Engineer: The target is the ribonuclease VapC from Cyanophyceae.

Target sequence: MVIDTSAIVAILFAEAERETFNQKIANATTRLISAPNLVECSLVIESRKQALGRAELELFVYEAELTVVAFDRLQADLAATAWRTYGKGRHPAGLNFGDCFAYALAKSRDEPLLFKGNDFSQTDITQA

Starting binder: RRPERFDLEEGRRRAIERFVEAEAAAQRLYDAGEISTDDEFQDAVRRAYGDDVDPQQEEIYDALAFVLRERLRRLR

The predicted pose of the binder on its target:
Amino acid sequence: MVIDTSAIVAILFAEAERETFNQKIANATTRLISAPNLVECSLVIESRKQALGRAELELFVYEAELTVVAFDRLQADLAATAWRTYGKGRHPAGLNFGDCFAYALAKSRDEPLLFKGNDFSQTDITQA
Amino acid sequence: RRPERFDLEEGRRRAIERFVEAEAAAQRLYDAGEISTDDEFQDAVRRAYGDDVDPQQEEIYDALAFVLRERLRRLR
Repeated sequence: MVIDTSAIVAILFAEAERETFNQKIANATTRLISAPNLVECSLVIESRKQALGRAELELFVYEAELTVVAFDRLQADLAATAWRTYGKGRHPAGLNFGDCFAYALAKSRDEPLLFKGNDFSQTDITQA
Repeated sequence: RRPERFDLEEGRRRAIERFVEAEAAAQRLYDAGEISTDDEFQDAVRRAYGDDVDPQQEEIYDALAFVLRERLRRLR
């Protein structure tokens, strides 16, 4: 599976989806995060929890054995196509900048995506 | 190491806070010019974290110390 920023934020901020997302990640054999989504996680989490949040994110990535996937040209093309097709202001799915990276990795690897909310539900991505 | 739940229970959170404080202490030594190498930095974190800790604190230390070593290696 590919893990969107929204799922990690839900876990680390103890949101309603935390338990379900923890179980899905624990049961997955493949656990991928796009490198730019890891940066997005850092920005969101450290803005609220400073150095403690940074340490929690680093520990989560280590303990969950997330594979951080480098962003490449294929993913850039897929992300731009995702924006043209599903982007905020262009489509009801309303994908934002960070959503396009998670989409691109999931498409490039033919993997389901773990996400919070409904944005990706109106795309061709399989939900994890 | 894949825990069934990625829990942030109170005891784990306190152990993480202890590591953050130890890292901050090592950073102050580095900024003051008292230490300069990655090995010295890691030793300073160990010293500030302490050796007389419970098993959960030691487990969290081991994980975060490994993560720190890997981050320092990547940033060289």

Analyst: Every structure and binding outcome here is a model's prediction, with no assay behind it.

Engineer: Is editing the binder with E4R and E17P harmful or helpful?

Analyst: Very harmful, the prediction says. Loop residue E4 has no stable contact, while E17, in helix 1, rests against target L52. The variant cannot be placed reliably. Proline may disrupt the helix, but the edits aren't tested separately.

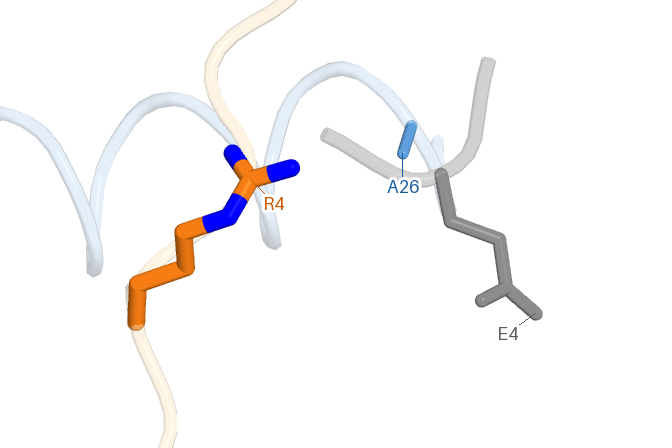
E4R overlaid on the earlier pose near target A26, with the old side chain gray, the new one orange and target residues blue. Dashes in these pictures mark polar contacts in a single prediction; the discussion ignores those that don't recur across predictions.

Engineer: Would R2H with V20E disrupt binding?

Analyst: Yes, predicted binding is badly disrupted, with no dependable pose. Loop residue R2 has no lasting contact, but V20 in helix 1 lies against target A51, a nonpolar spot that probably suits a charge poorly.

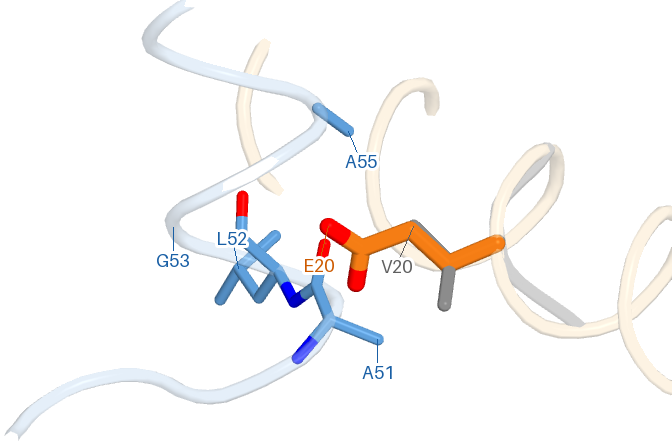
V20E overlaid on the earlier pose near target A51, L52 and A55.

Engineer: Comment on whether R5G with E23I favours binding.

Analyst: The pair strongly disfavours it in the model, leaving the pose unresolved. R5 is a loop residue without a steady partner. E23, in helix 1, forms a salt bridge with target R54, which isoleucine cannot make. That loss may contribute.

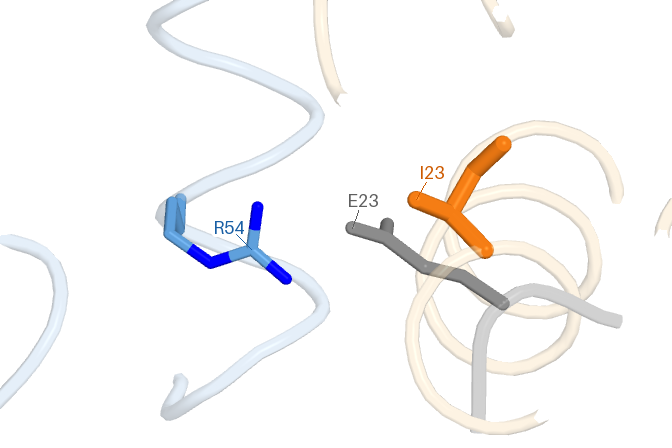
E23I overlaid on the earlier pose beside target R54.

Engineer: Is R5W, F66I and V67F better, worse or the same as the incumbent, still our starting binder?

Analyst: Worse, as modelled. W5 finds no partner. In helix 3, I66 only grazes target Y62, where F66 packs, and F67 keeps valine's contacts with target E58 and Y62. Binder I60 and L64 gain contacts with target L59 and A55 respectively, apparently too little to compensate.

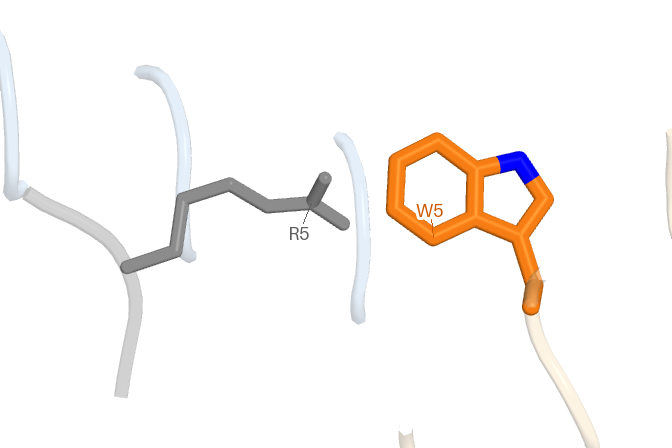
R5W, with no target residue close enough to draw.

Engineer: Describe the change in predicted affinity from R2K and E4R.

Analyst: It rises, and this becomes the incumbent. Neither position had a stable contact. Now K2 brushes target E65, while R4 forms a salt bridge with it and packs against target A26, despite target R31's like charge nearby. Binder F6 also settles against target L12 and L59, with a backbone hydrogen bond to target N22. The loop seems to become an extra anchor, and E17P now looks the likelier problem in the first step.

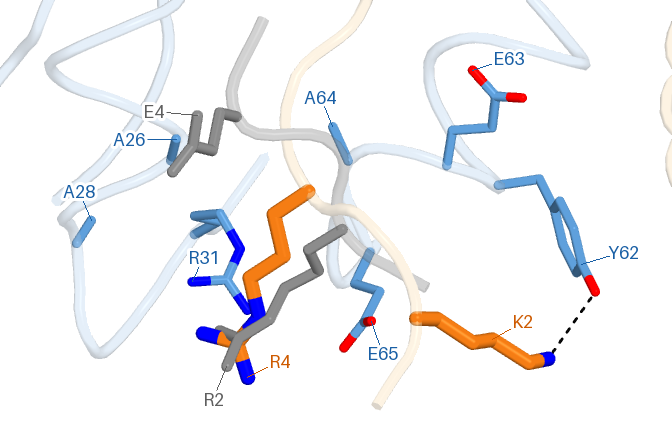
E4R and R2K near target A26, R31 and E65.

Engineer: Before I order R4M, E17Y and R71Q, do they hurt binding?

Analyst: No, they are predicted to be essentially neutral, so the incumbent stays. M4 trades arginine's contacts for packing on target E63 and A64. Y17 only skims target L52. Q71, in helix 3, gives up a salt bridge with target E58 but also escapes repulsion from target R54. Losses and gains may cancel.

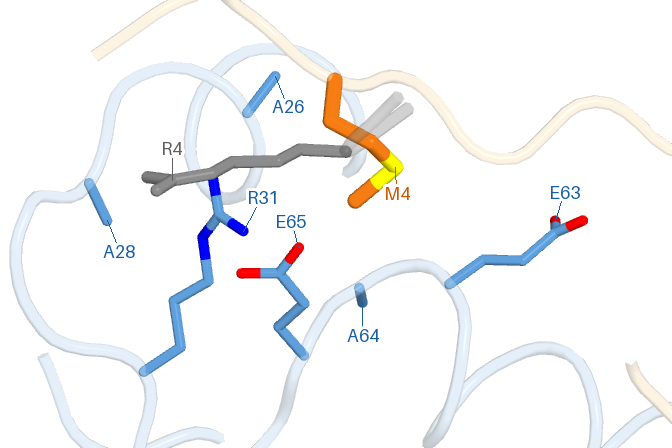
R4M near target A26, R31, E63, A64 and E65.

Engineer: Are R5Y, L64A and F66W harmful or helpful?

Analyst: Harmful, by prediction. Y5 swaps the incumbent's salt bridge with target E19 for packing on target N22. W66 still meets target Y62, but A64 in helix 3 hardly reaches target L59. Losing leucine's hydrophobic cover is one plausible cost.

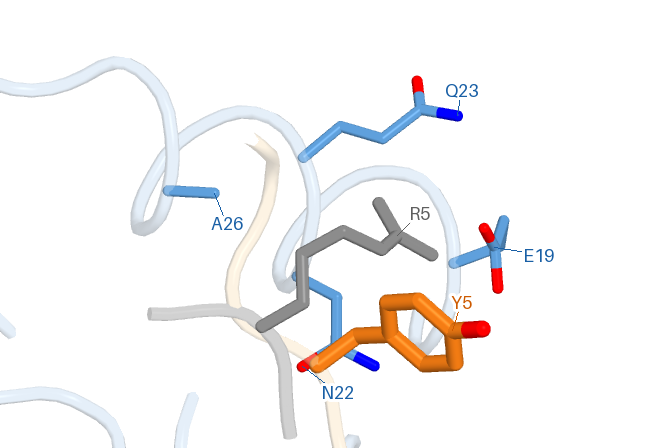
R5Y near target E19, N22 and Q23.

Engineer: Would E10D, D54T and V67I disrupt binding?

Analyst: No, modelled binding looks undisturbed, and the incumbent stays. Binder positions 10, in helix 1, and 54, in a loop, have no steady contact either way. I67 keeps target E58 and Y62 and adds L59, without evident benefit.

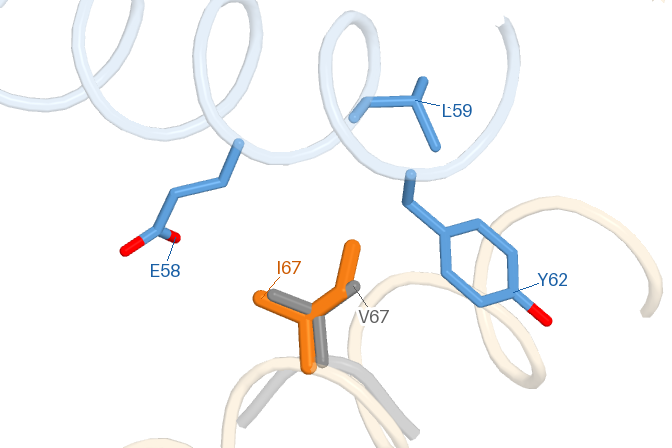
V67I beside target E58, L59 and Y62.

Engineer: Do K2P and Y61Q favour or disfavour binding?

Analyst: They heavily disfavour predicted binding. P2 loses only a faint touch on target E65, and position 61 in helix 3 has no steady contact before or after. The contacts don't explain so large a drop.

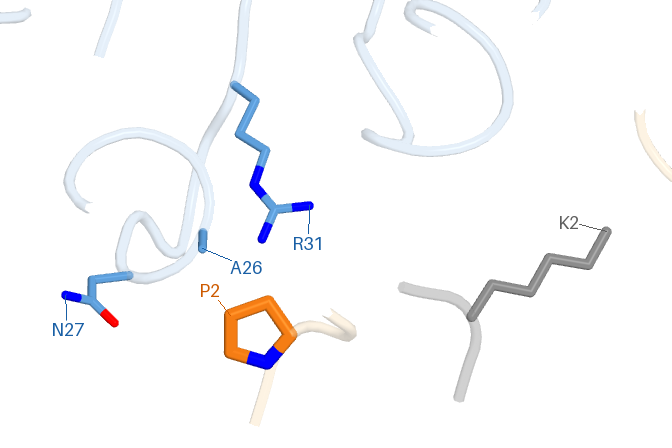
K2P near target A26, N27 and R31.

Engineer: Is P55A with V67P better, worse or the same?

Analyst: Predicted to be far worse. Position 55 in helix 3 makes no lasting contact either way. P67 keeps target Y62 but loses E58, although binder I60 gains target L59. Proline lacks the backbone hydrogen that a helix needs, so it may distort this stretch.

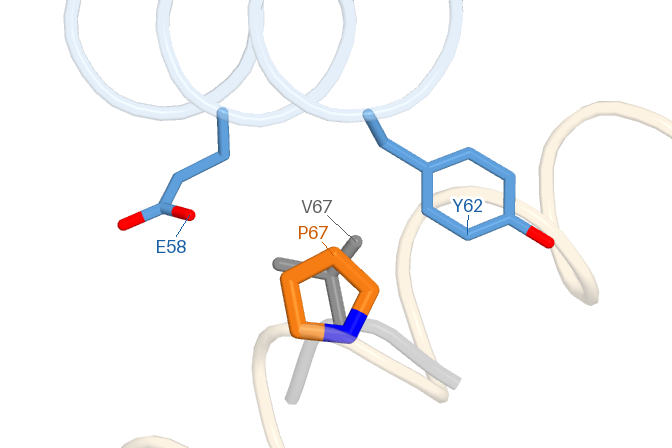
V67P beside target E58 and Y62.

Engineer: How does predicted affinity change with R13N and E17W?

Analyst: It falls. In helix 1, N13 gains a marginal contact with target E56, and W17 rests on target L52 as glutamate does. Binder L8 loses its packing on target E56, which may be the cost.

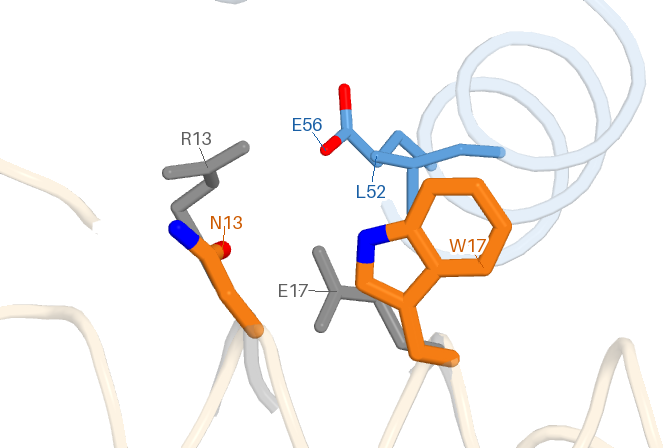
E17W and R13N near target L52 and E56.

Engineer: Before I order R5L, Q42V and Y61G, do they hurt binding?

Analyst: No, they are predicted to help, and all three enter the new incumbent. L5 exchanges the salt bridge with target E19 for packing against target N22 and Q23, whose side-chain carbons can support a leucine. Positions 42, in helix 2, and 61 make no steady contact before or after. Leucine is the visible interface change, but the credit can't be separated.

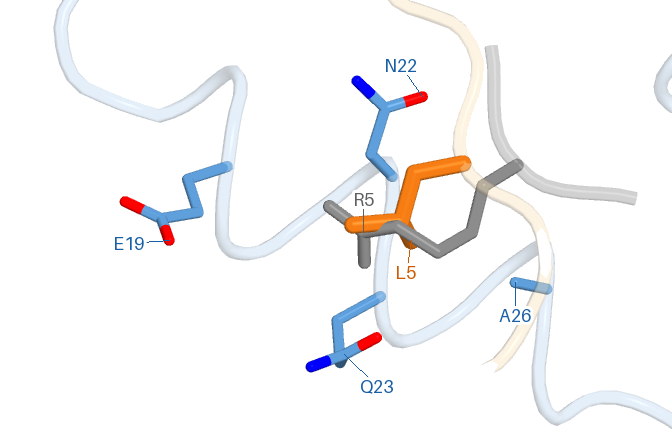
R5L near target E19, N22 and Q23.

Engineer: Are E9T and V67I harmful or helpful?

Analyst: Neither, the model suggests, so the incumbent holds. Position 9 has no stable partner either way. I67 again adds target L59, and binder E23 regains its salt bridge with target R54. More contacts need not mean a better design.

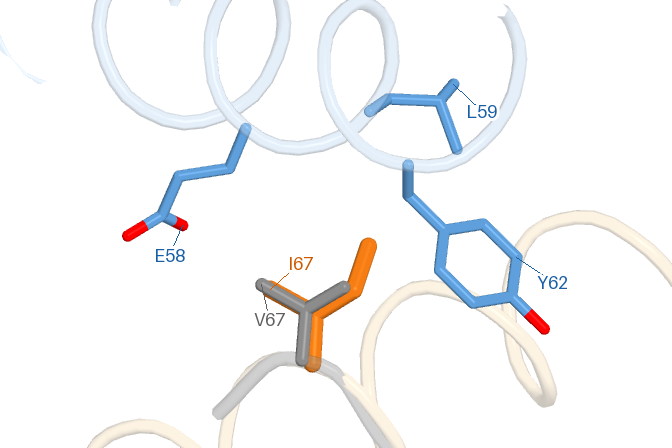
V67I beside target E58, L59 and Y62.

Engineer: Would V20A and A63S disrupt binding?

Analyst: Yes, severely in the prediction, with no trustworthy pose. V20 covers target A51 and L52, and A63 in helix 3 sits against target Y62. Shrinking one and making the other polar could weaken both nonpolar patches.

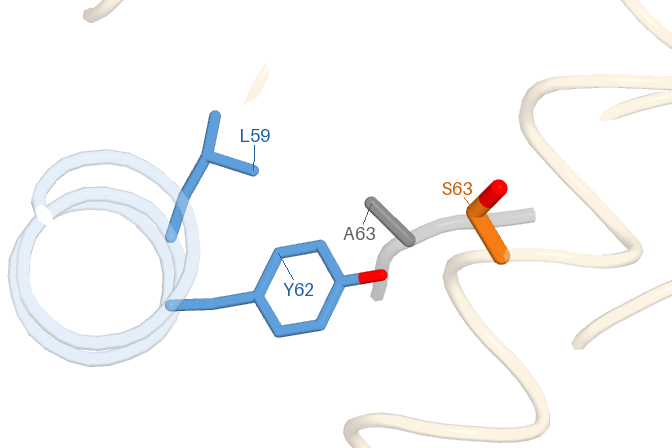
A63S overlaid on the earlier pose near target L59 and Y62.

Engineer: Comment on whether F6Q, F66Y and V67N favour binding.

Analyst: They are computed to disfavour it greatly. F6 nestles among target L12, L59, F60 and E63 and hydrogen-bonds through its backbone to target N22, and Q6 keeps none of this. Y66 and N67 still meet target Y62, and N67 hydrogen-bonds to target E58's backbone. The pose shifts and binder L5 and L8 lose their packing. New salt bridges, binder E9 to target R18 and binder E23 to target R54, don't rescue it. Losing the aromatic anchor probably matters most.

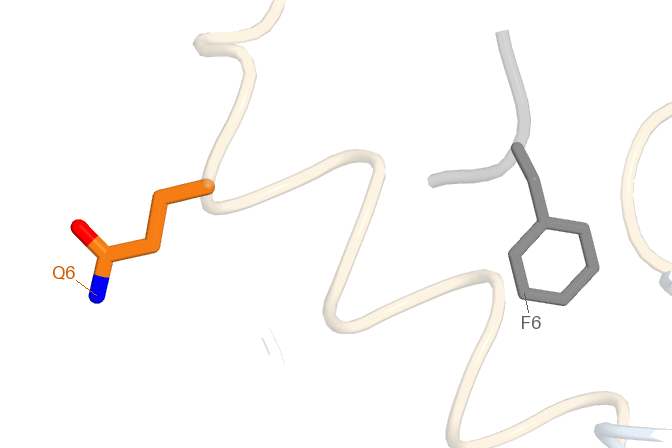
F6Q, with no target residue close enough to draw.

Engineer: Is L5R with V67P better, worse or the same?

Analyst: Much worse, as predicted here. R5 recovers target E19 but gives up N22 and Q23, while P67 again loses target E58. Both variants with this proline drop steeply, which casts suspicion on it.

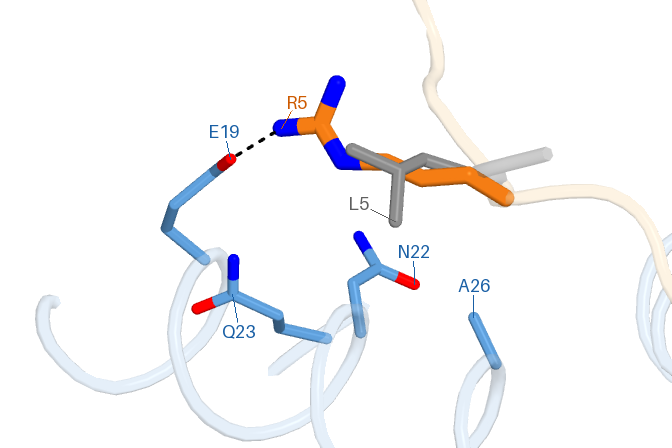
L5R near target E19, N22 and Q23.

Engineer: Describe the change in predicted affinity from F6R and L64R.

Analyst: It falls sharply, and no reliable pose emerges. Both original residues pack against target L59, and F6 also against target L12 and F60. That greasy surface probably accommodates charged side chains badly.

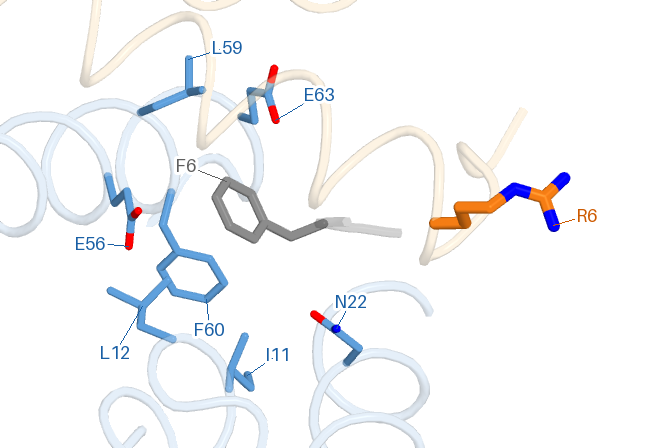
F6R overlaid on the earlier pose near target L12, L59, F60 and E63.

Engineer: Before I order R12M, E23K and I60A, do they hurt binding?

Analyst: Yes, predicted binding suffers greatly, and the pose is uncertain. Methionine cannot keep the salt bridge from R12, in helix 1, to target E63. E23 has no steady contact in the incumbent, but lysine might repel target R54. I60 only brushes target L59 and E63. Any of the three could contribute.

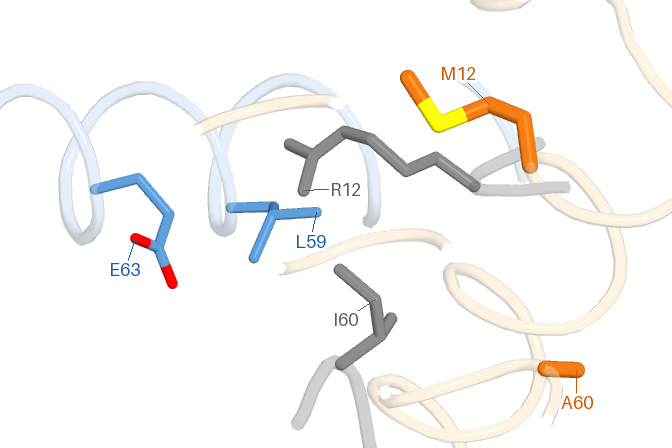
R12M and I60A near target L59 and E63.

Engineer: Which design is best overall?

Analyst: The one carrying R2K, E4R, R5L, Q42V and Y61G. It is predicted to bind far better than the start, with a confidently modelled interface.

Final binder: RKPRLFDLEEGRRRAIERFVEAEAAAQRLYDAGEISTDDEFVDAVRRAYGDDVDPQQEEIGDALAFVLRERLRRLR

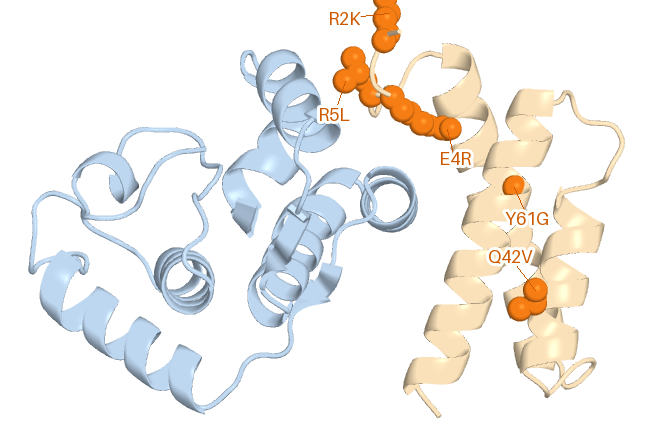
The final complex, with the target pale blue, the binder pale orange and side chains that differ from the start as orange spheres.

Engineer: What does this target want from a binder?

Analyst: The predictions favour a hydrophobic interface with charged partners at its edge. In the binder's opening loop, they favour aromatic F6 against target L12, L59 and F60, with L5 on target N22 and Q23 and L8 on target L12 and E56. In helix 1, nonpolar I16 covers target A55, E56 and L59, and V20 covers target A51 and L52. In helix 3, small A63, aromatic F66 and V67 meet target Y62, while L64 covers target L59. Isoleucine also appears acceptable at 67.

Binder R4 and R12 pair with target E63 in the final design, and R71 with target E58, though a variant replacing both R4 and R71 holds level. The predictions argue against proline within the contacting helices, polar or charged replacements at binder positions 6, 20, 63 and 64, and shrinking 20 or 64. Since every step combines edits, each single-position preference remains an inference.